Scientist: The target is a thioredoxin-like protein from the abalone Haliotis, possibly just one domain of it: MRHVRTRVDFDESLAVNHGKLVVVDFYRDGCPACKEMTPFLEFLSKDFMYRDIVFLKVNVDVNQETATACNVTFLPTFKFYRSRREVDQIEGADQSQLVAKIQKHM

The starting binder is a nanobody, numbered sequentially rather than by an antibody scheme: QVQLQESGGGLVQPGGSLRLSCAASGFPISSANMGWFRQAPGKEREFVAASFEYDGSTNYADSVKGRFTISTDNAKNTVYLQMNSLNSGDTAVYYCAAASLASWNTFGEENVNYWGQGTQVTVSS

Predicted structure:
């Protein structure tokens, strides 16, 4: 999975992946729920059926501008983008909901 | 192009053993959950066994538990079904199946993304 460290990088990542589902994991080091979701998200990113889905990670302490611009107020937060527009989100560590929303928007 | 090719079927006496193989191409089997289904003449295709990549766990239909073992070899990109203590109820065409890693809690026919062509297993005296 690709770590996005700046707001410019984030905006570029959405732009270059126009037409693809982009799933962004907003997290912080030392967040237990975030740590639980990281191995699961890494696992999903390897799925052959998800090969056209883009998975990004944003550490909110490293990339504060992006977290603020996206109105991230709860961790972990997963935001779903298509063609630069947010189409969905999940607040919290819910594996079943993450899969359900990927399926809904892919 | 995705292809699943089964082999190892054949005629076997009751109580005998067979090992089925499923060679996958077009994707690494580590990028999917792999399983086996079977279809007897005049019956619906039924679940036999699944291997789940997330935790390495396996699941079996009640009718084959203790007799069949699913396994994977990522280096050979191949899935196996070891079938022991075979009986006439095991006569069927056996299909290899691949499903999304996100199917980690179910491996039903409706969740299968790719099917093999099948290999015949016949148990007769």
């Amino acid at each position: 999975m690709r770590h996005v460290r700046t707001r410019v990088d984030f905006d570029e990542s959405l732009a270059v992946n126009h037409g693809k589902l982009v799933v962004v994991d907003f997290y912080r080091d030392g967040c237990p729920a975030c740590k639980e979701m990281t191995p699961f998200l890494e696992f999903l990113s390897k799925d052959f059926m998800y090969r056209d889905i883009v998975f990004l990670k944003v550490n909110v302490d490293v990339n504060q501008e992006t977290a603020t611009a996206c109105n991230v107020t709860f961790l972990p937060t997963f935001k779903f983008y298509r063609s630069r527009r947010e189409v969905d989100q999940i607040e919290g560590a819910d594996q079943s909901q993450l899969v359900a929303k990927i399926q809904k928007h892919m | 192009q995705v292809q699943l090719q089964e082999s190892g079927g054949g005629l076997v006496q009751p109580g005998g053993s067979l090992r089925l193989s499923c060679a996958a191409s077009g994707f690494p089997i580590s990028s999917a959950n792999m399983g086996w289904f079977r279809q007897a003449p005049g019956k619906e295709r039924e679940f036999v066994a699944a291997s789940f990549e997330y935790d390495g766990s396996t699941n079996y239909a009640d009718s084959v538990k203790g007799r069949f073992t699913i396994s994977t070899d990522n280096a050979k990109n191949t899935v196996y079904l070891q079938m022991n203590s075979l009986n006439s109820g095991d006569t069927a065409v056996y299909y290899c199946a691949a499903a999304s890693l996100a199917s980690w809690n179910t491996f039903g026919e409706e969740n299968v993304n790719y099917w093999g062509q099948g290999t015949q297993v016949t148990v007769s005296s």

Where does it sit?

Colleague: On a largely hydrophobic patch of the target, including helical Phe40, Phe43, Lys46 and Val99 and loop residues Asp47, Phe48 and Met49. All structures and outcomes here are computed, not measured. Each mutant is built on and compared with the baseline, the best design so far.

Scientist: How does Ala102Gly + Asn113Phe + Tyr114Phe look for binding?

Colleague: Poor; predicted binding deteriorates sharply. In the binder's CDR3, Ala102 touches target Val99, Asn113 touches Met49, and Tyr114 covers Phe48 and Met49. The mutant has no reliable placement, so its new contacts are unknown. Glycine may loosen the loop.

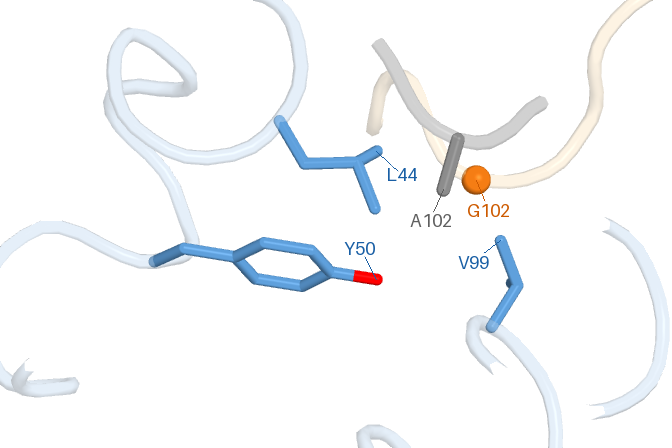
Ala102Gly overlaid on the baseline pose near Leu44, Tyr50 and Val99, with old side chains gray, new ones orange and target residues blue. Only one of the repeated predictions is pictured each time, with dashes for its possible hydrogen bonds; the description keeps to bonds found in a majority of the models.

Scientist: Say whether Glu53Ser + Asn105Arg + Asn113Ala raises binding.

Colleague: It doesn't; the prediction drops steeply, and the docking is uncertain. Glu53 in CDR2 rests on target Phe43, while Asn105 has no consistent partner. Shortening residues 53 and 113 could cost contact with Phe43 and Met49.

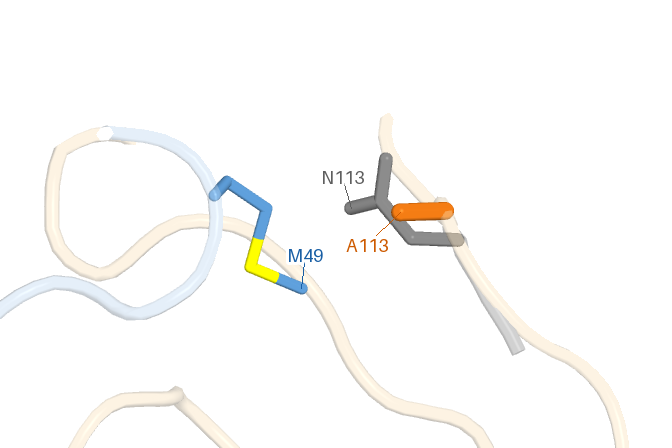
Asn113Ala beside target Met49.

Scientist: After Ser31Thr + Ser100Asp + Leu101Gly, how well does this binder bind?

Colleague: Much less well, by prediction, with no dependable pose. In the baseline, CDR1's Ser31 makes a backbone hydrogen bond with target Phe48. CDR3's Ser100 hydrogen-bonds to Asp47, and Leu101 lies against Phe43, Lys46 and Asp47. Aspartate might repel Asp47, and glycine removes a central hydrophobic side chain.

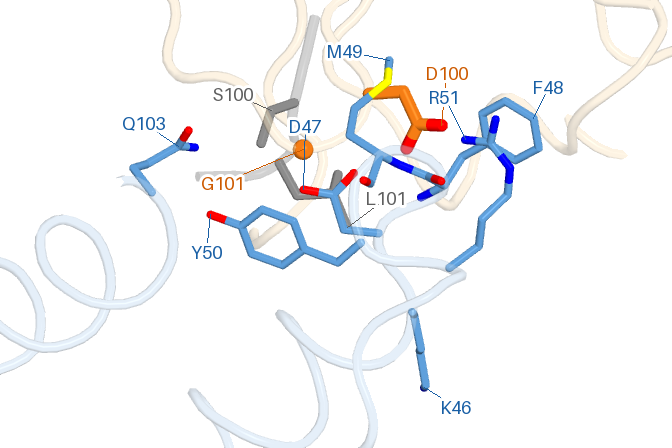
Leu101Gly + Ser100Asp overlaid on the baseline pose near target Lys46, Asp47 and Met49.

Scientist: What's the effect of Leu101Met + Trp104Thr on binding?

Colleague: Strongly negative in the model, which cannot settle on a complex. Methionine keeps position 101 hydrophobic, but threonine probably cannot replace the broad ring that CDR3's Trp104 lays on target Phe40.

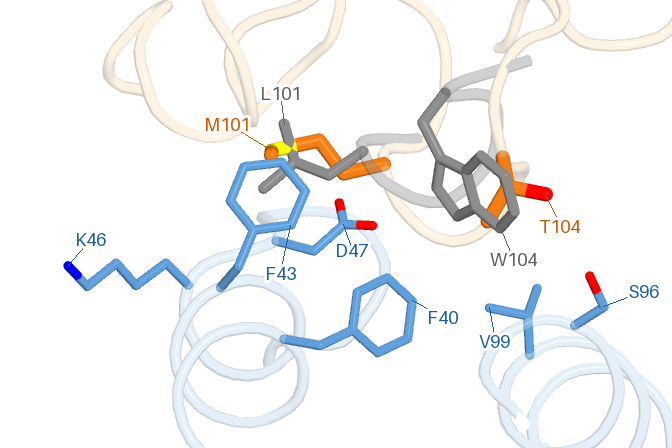
Leu101Met + Trp104Thr overlaid on the baseline pose near target Phe40, Phe43 and Asp47.

Scientist: How does Phe27Lys + Tyr114Ile look?

Colleague: Poor; computed binding is far weaker and the placement doubtful. Phe27 in CDR1 and Tyr114 both contact target Phe48. Removing both rings and introducing a charge plausibly spoils that hydrophobic cluster.

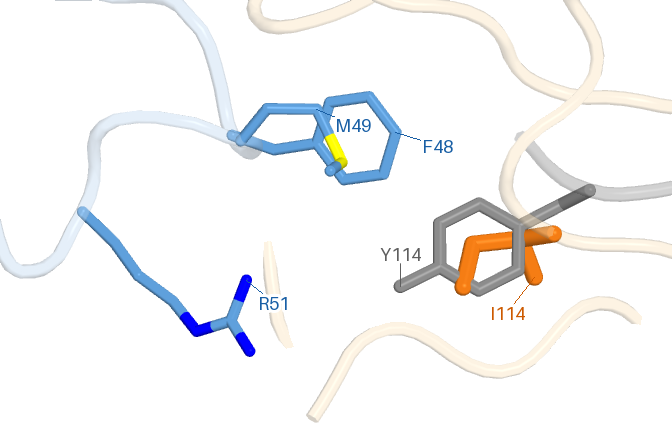
Tyr114Ile beside target Phe48, Met49 and Arg51.

Scientist: Does Glu53Arg + Ser100Tyr raise binding?

Colleague: No, it is predicted to lower it greatly, leaving no credible pose. Arginine reverses the charge beside target Phe43, and tyrosine may be too bulky for Ser100's place by Asp47 and Met49.

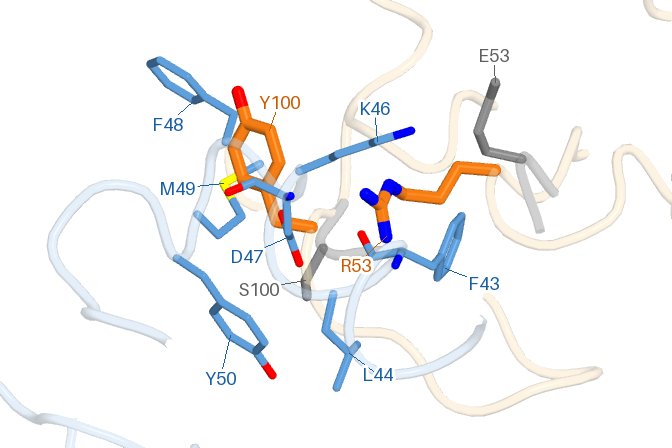
Ser100Tyr + Glu53Arg overlaid on the baseline pose near target Phe43, Asp47 and Met49.

Scientist: After Glu53Asp + Ser100Thr, how well does it bind?

Colleague: Probably much less well; the modelled complex becomes unreliable. Both edits are conservative, and the contacts don't explain so large a loss. Aspartate may fall short of target Phe43, or threonine's methyl may crowd the bond to Asp47.

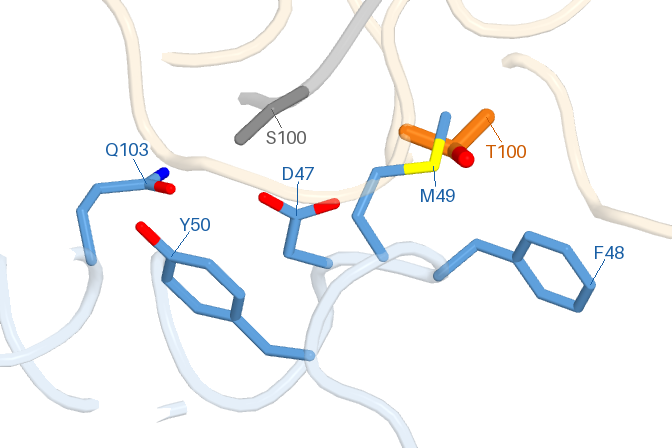
Ser100Thr overlaid on the baseline pose near target Asp47, Met49 and Tyr50.

Scientist: What's the effect of Glu53Trp + Leu101Phe + Gly108Arg?

Colleague: Strongly positive for predicted binding, so this becomes the baseline. Where Glu53 meets only target Phe43, Trp53 spreads across Phe43, Lys46 and Asp47 and hydrogen-bonds to Asp47. Phe101 trades leucine's packing against Lys46 and Asp47 for Phe40, Leu44 and Val99, keeping Phe43. Its backbone still bonds to Asp47 and now also to Tyr50. Position 108, in CDR3, has no lasting contact before or after.

Nearby, binder Trp104 gains Phe43 and a hydrogen bond to Gln95, and Ser100 reaches Tyr50 but gives up its Asp47 bond. Ala102's contact with Val99 fades, and Tyr114 leaves Phe48. The new rings seem to cover the hydrophobic helical surface better, though no edit can be credited alone.

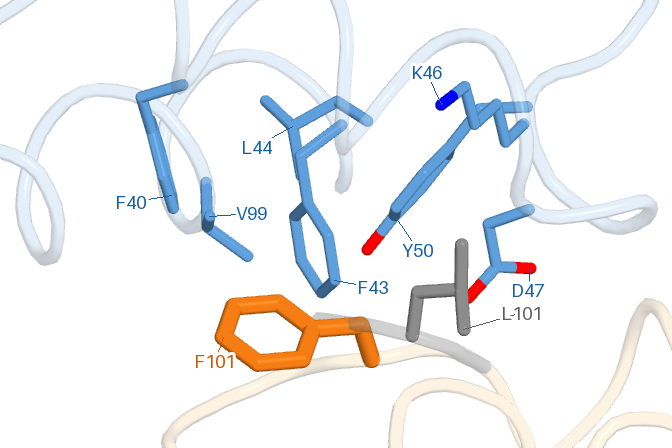
Leu101Phe among target Phe40, Phe43, Leu44 and Val99.

Scientist: How does Gly26Val + Ser31Asp + Ala98Ser look?

Colleague: Poor; expected binding falls a long way, and the docking is unresolved. Gly26 in CDR1 only grazes target Phe48, as Ala98 in CDR3 does Met49. Valine may strain a backbone suited to glycine, and aspartate would put charge against Phe48.

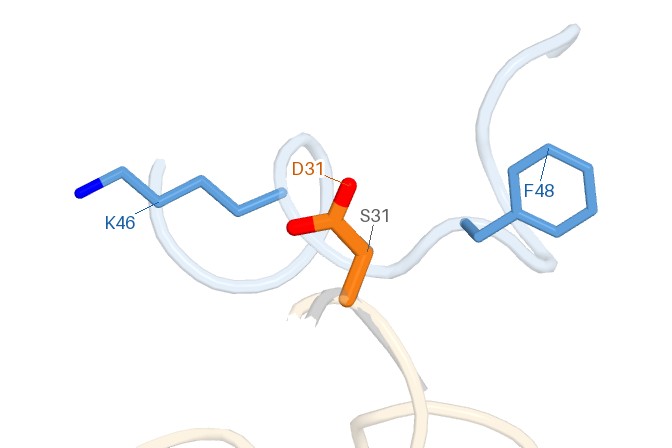
Ser31Asp overlaid on the baseline pose near target Lys46 and Phe48.

Scientist: Say whether Gly26Leu + Ser100Pro raises binding.

Colleague: It doesn't; modelled binding is far lower, without a trustworthy placement. Ser100 sits against target Met49 and Tyr50, where proline could distort CDR3. Losing Gly26's flexibility is another possible cause.

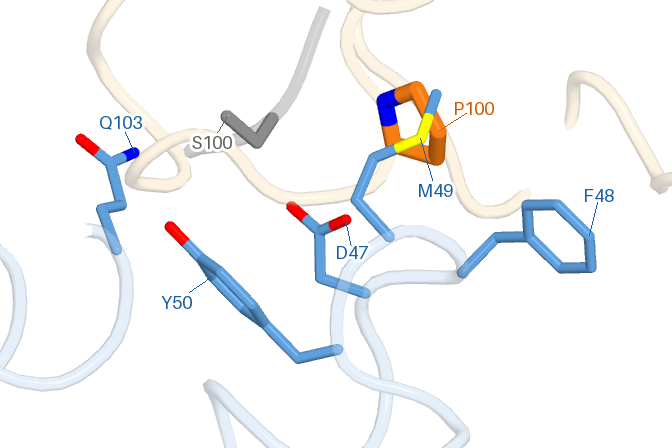
Ser100Pro overlaid on the baseline pose near target Asp47, Met49 and Tyr50.

Scientist: After Ala102Thr + Asn113Val, how well does it bind?

Colleague: Better than before, by prediction, and both edits carry forward. Thr102 brushes target Val99 and Gln103 just as alanine does, and Val113 keeps the Met49 contact. These unchanged partners don't explain the gain, though nonpolar valine may suit methionine better than an amide does.

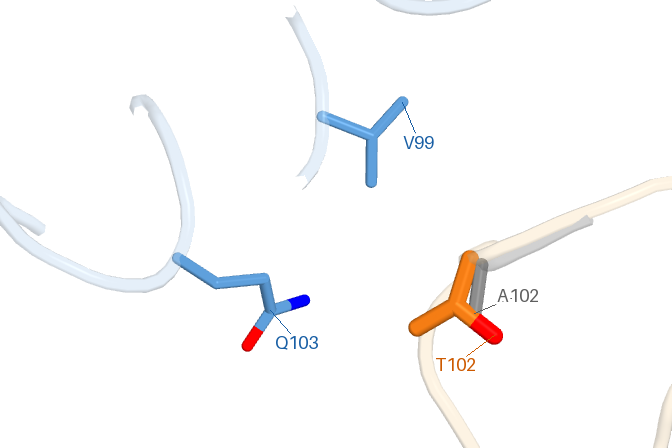
Ala102Thr beside target Val99 and Gln103.

Scientist: What's the effect of Trp53Phe + Tyr54Phe?

Colleague: Strongly negative in the prediction. In the baseline, both CDR2 residues lean on target Phe43, and Trp53 bonds to Asp47. Here the binder shifts, neither phenylalanine keeps a stable contact, and Ser100 leaves Tyr50. Aromatic character alone seems insufficient; tryptophan's size and NH, or tyrosine's hydroxyl, may matter.

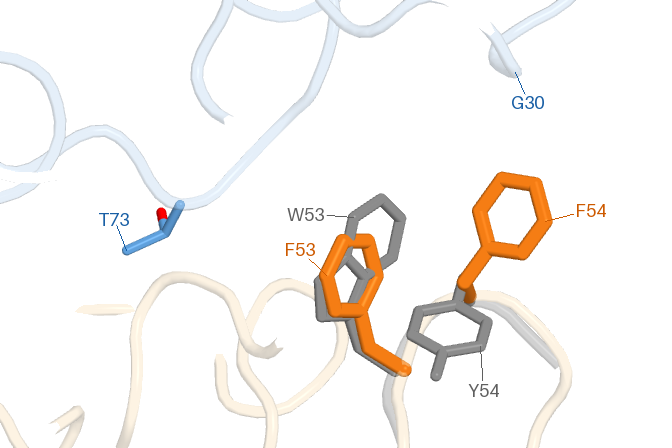
Trp53Phe + Tyr54Phe, with the old binder overlaid on the new pose, near target Gly30 and Thr73.

Scientist: How does Ser100Phe + Tyr114Met look?

Colleague: Poor; predicted binding worsens greatly and the pose is uncertain. Baseline Ser100 now hydrogen-bonds to target Gln103 while touching Met49 and Tyr50. Phenylalanine cannot make that bond and may not fit, while methionine removes Tyr114's ring from Met49.

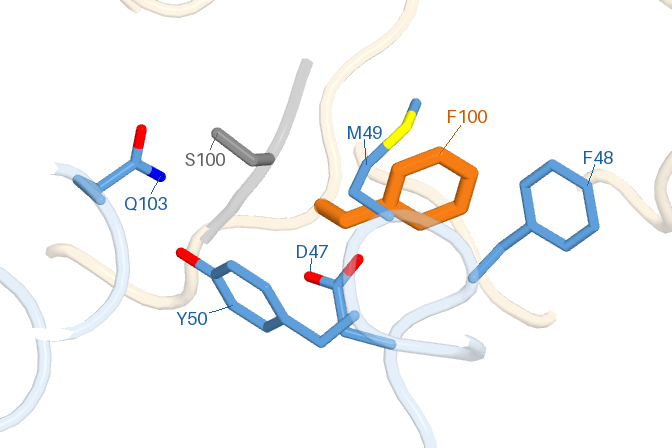
Ser100Phe overlaid on the baseline pose near target Met49, Tyr50 and Gln103.

Scientist: Does Ser100Asn + Trp104Val raise binding?

Colleague: No, computed binding drops heavily, with no convincing complex. Valine is unlikely to span target Phe40 and Phe43 as Trp104 does, and its side chain cannot bond to Gln95. Asparagine is polar but may be too large at 100.

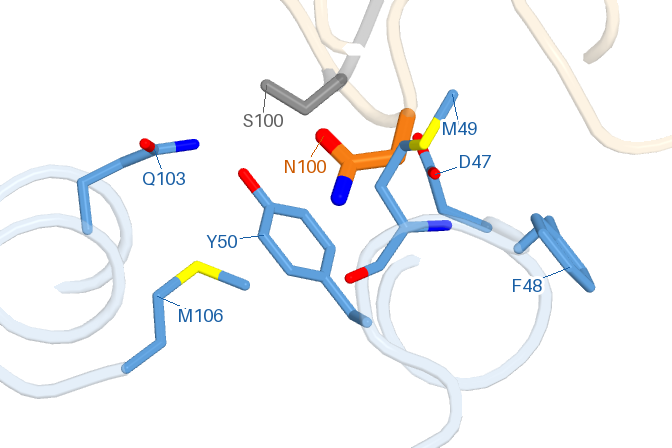
Ser100Asn overlaid on the baseline pose near target Met49, Tyr50 and Gln103.

Scientist: After Ala98Leu + Ser100Asp, how well does it bind?

Colleague: Far less well, the model suggests, and it cannot place the binder firmly. Leucine adds bulk at the base of CDR3, where alanine skims target Met49. Aspartate would again bring negative charge near Asp47.

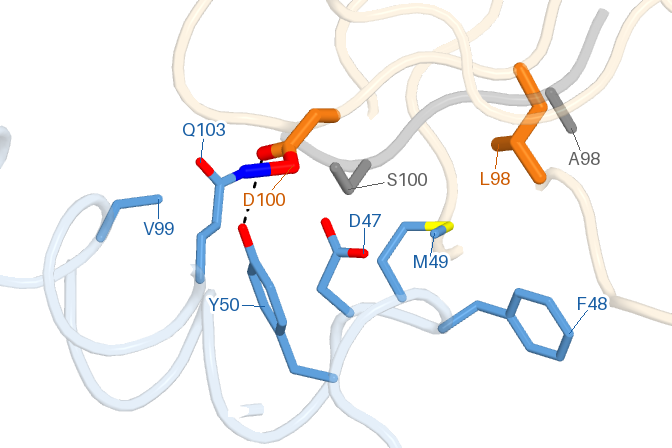
Ser100Asp + Ala98Leu near target Asp47, Met49 and Gln103.

Scientist: What's the effect of Phe27Met + Ser31Thr?

Colleague: Positive for predicted binding, making this the baseline. Met27 keeps the contact with target Phe48. Thr31 retains the backbone hydrogen bond but no longer packs against that residue, while binder Pro28 now does. Flexible methionine may let CDR1 settle differently around the ring. Ser31Thr also appears in the earlier mutant with Ser100Asp + Leu101Gly, which suggests those companions drive that loss.

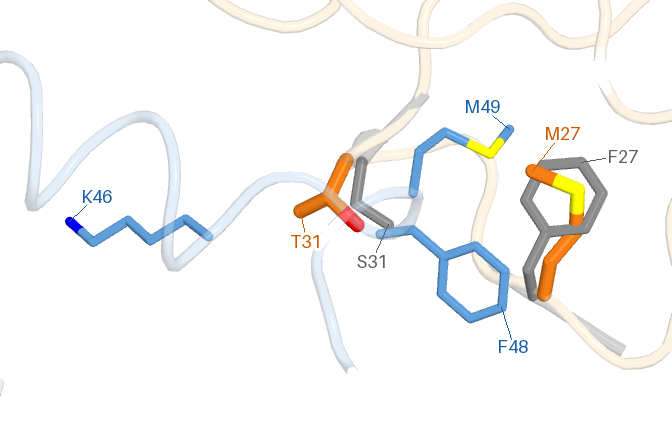
Ser31Thr + Phe27Met near target Lys46, Phe48 and Met49.

Scientist: How does Trp53Glu + Tyr54Phe + Ser100Leu look?

Colleague: Poor; modelled binding deteriorates steeply and the docking is unreliable. Glutamate replaces the ring covering target Phe43, Lys46 and Asp47, Phe54 drops a hydroxyl near Phe43, and leucine cannot keep serine's bond to Gln103. Any of these could contribute.

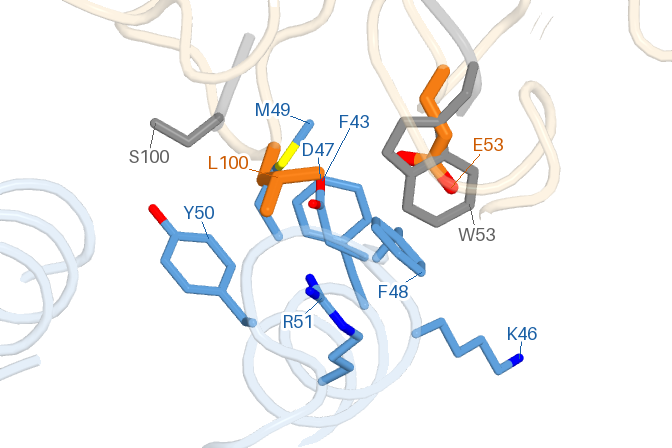
Trp53Glu + Ser100Leu overlaid on the baseline pose near target Phe43, Asp47 and Met49.

Scientist: Say whether Pro28Ile + Ala98Leu raises binding.

Colleague: It doesn't; the prediction is much worse, with no settled placement. Pro28 rests on target Phe48 and may stiffen CDR1 in a way isoleucine cannot. Leucine may again crowd position 98, near Met49.

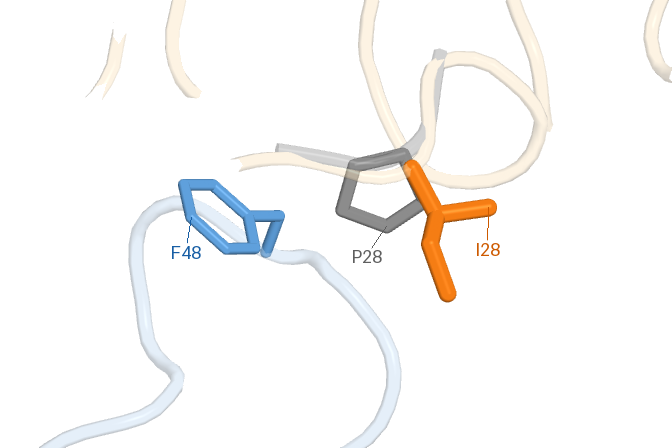
Pro28Ile overlaid on the baseline pose beside target Phe48.

Scientist: Which design is best overall?

Colleague: The one carrying Phe27Met + Ser31Thr + Glu53Trp + Leu101Phe + Ala102Thr + Gly108Arg + Asn113Val. Its predicted binding is far better than the start's, and its interface is modelled with confidence: QVQLQESGGGLVQPGGSLRLSCAASGMPISTANMGWFRQAPGKEREFVAASFWYDGSTNYADSVKGRFTISTDNAKNTVYLQMNSLNSGDTAVYYCAAASFTSWNTFREENVVYWGQGTQVTVSS

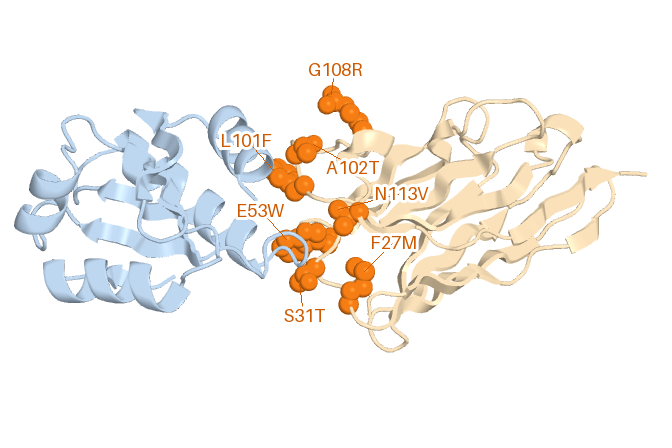
The whole final complex, target pale blue and binder pale orange, with side chains that differ from the start as orange spheres.

Scientist: What does this target want from a binder?

Colleague: The predictions favor large aromatics over its helical surface. Binder Phe101 lies among target Phe40, Phe43, Leu44 and Val99, with a backbone bond to Tyr50. Trp53 and Trp104 pair broad packing with hydrogen bonds to Asp47 and Gln95, and Tyr54 adds cover on Phe43.

On the target's loop, they favor nonpolar company: framework Val2, Met27 and Pro28 around Phe48, and Val113 and Tyr114 against Met49. Thr31 bonds to Phe48's backbone and Tyr114 to Arg51. Small polar residues suit positions 100 and 102, with serine bonding to Gln103 and threonine touching Val99.

They disfavor shrinking the tryptophans, adding charge beside Phe48, enlarging Gly26 or Ala98, and replacing Ser100, for which every substitute tried belongs to a much weaker predicted binder. Because edits always come in groups, these single-position preferences remain inferences.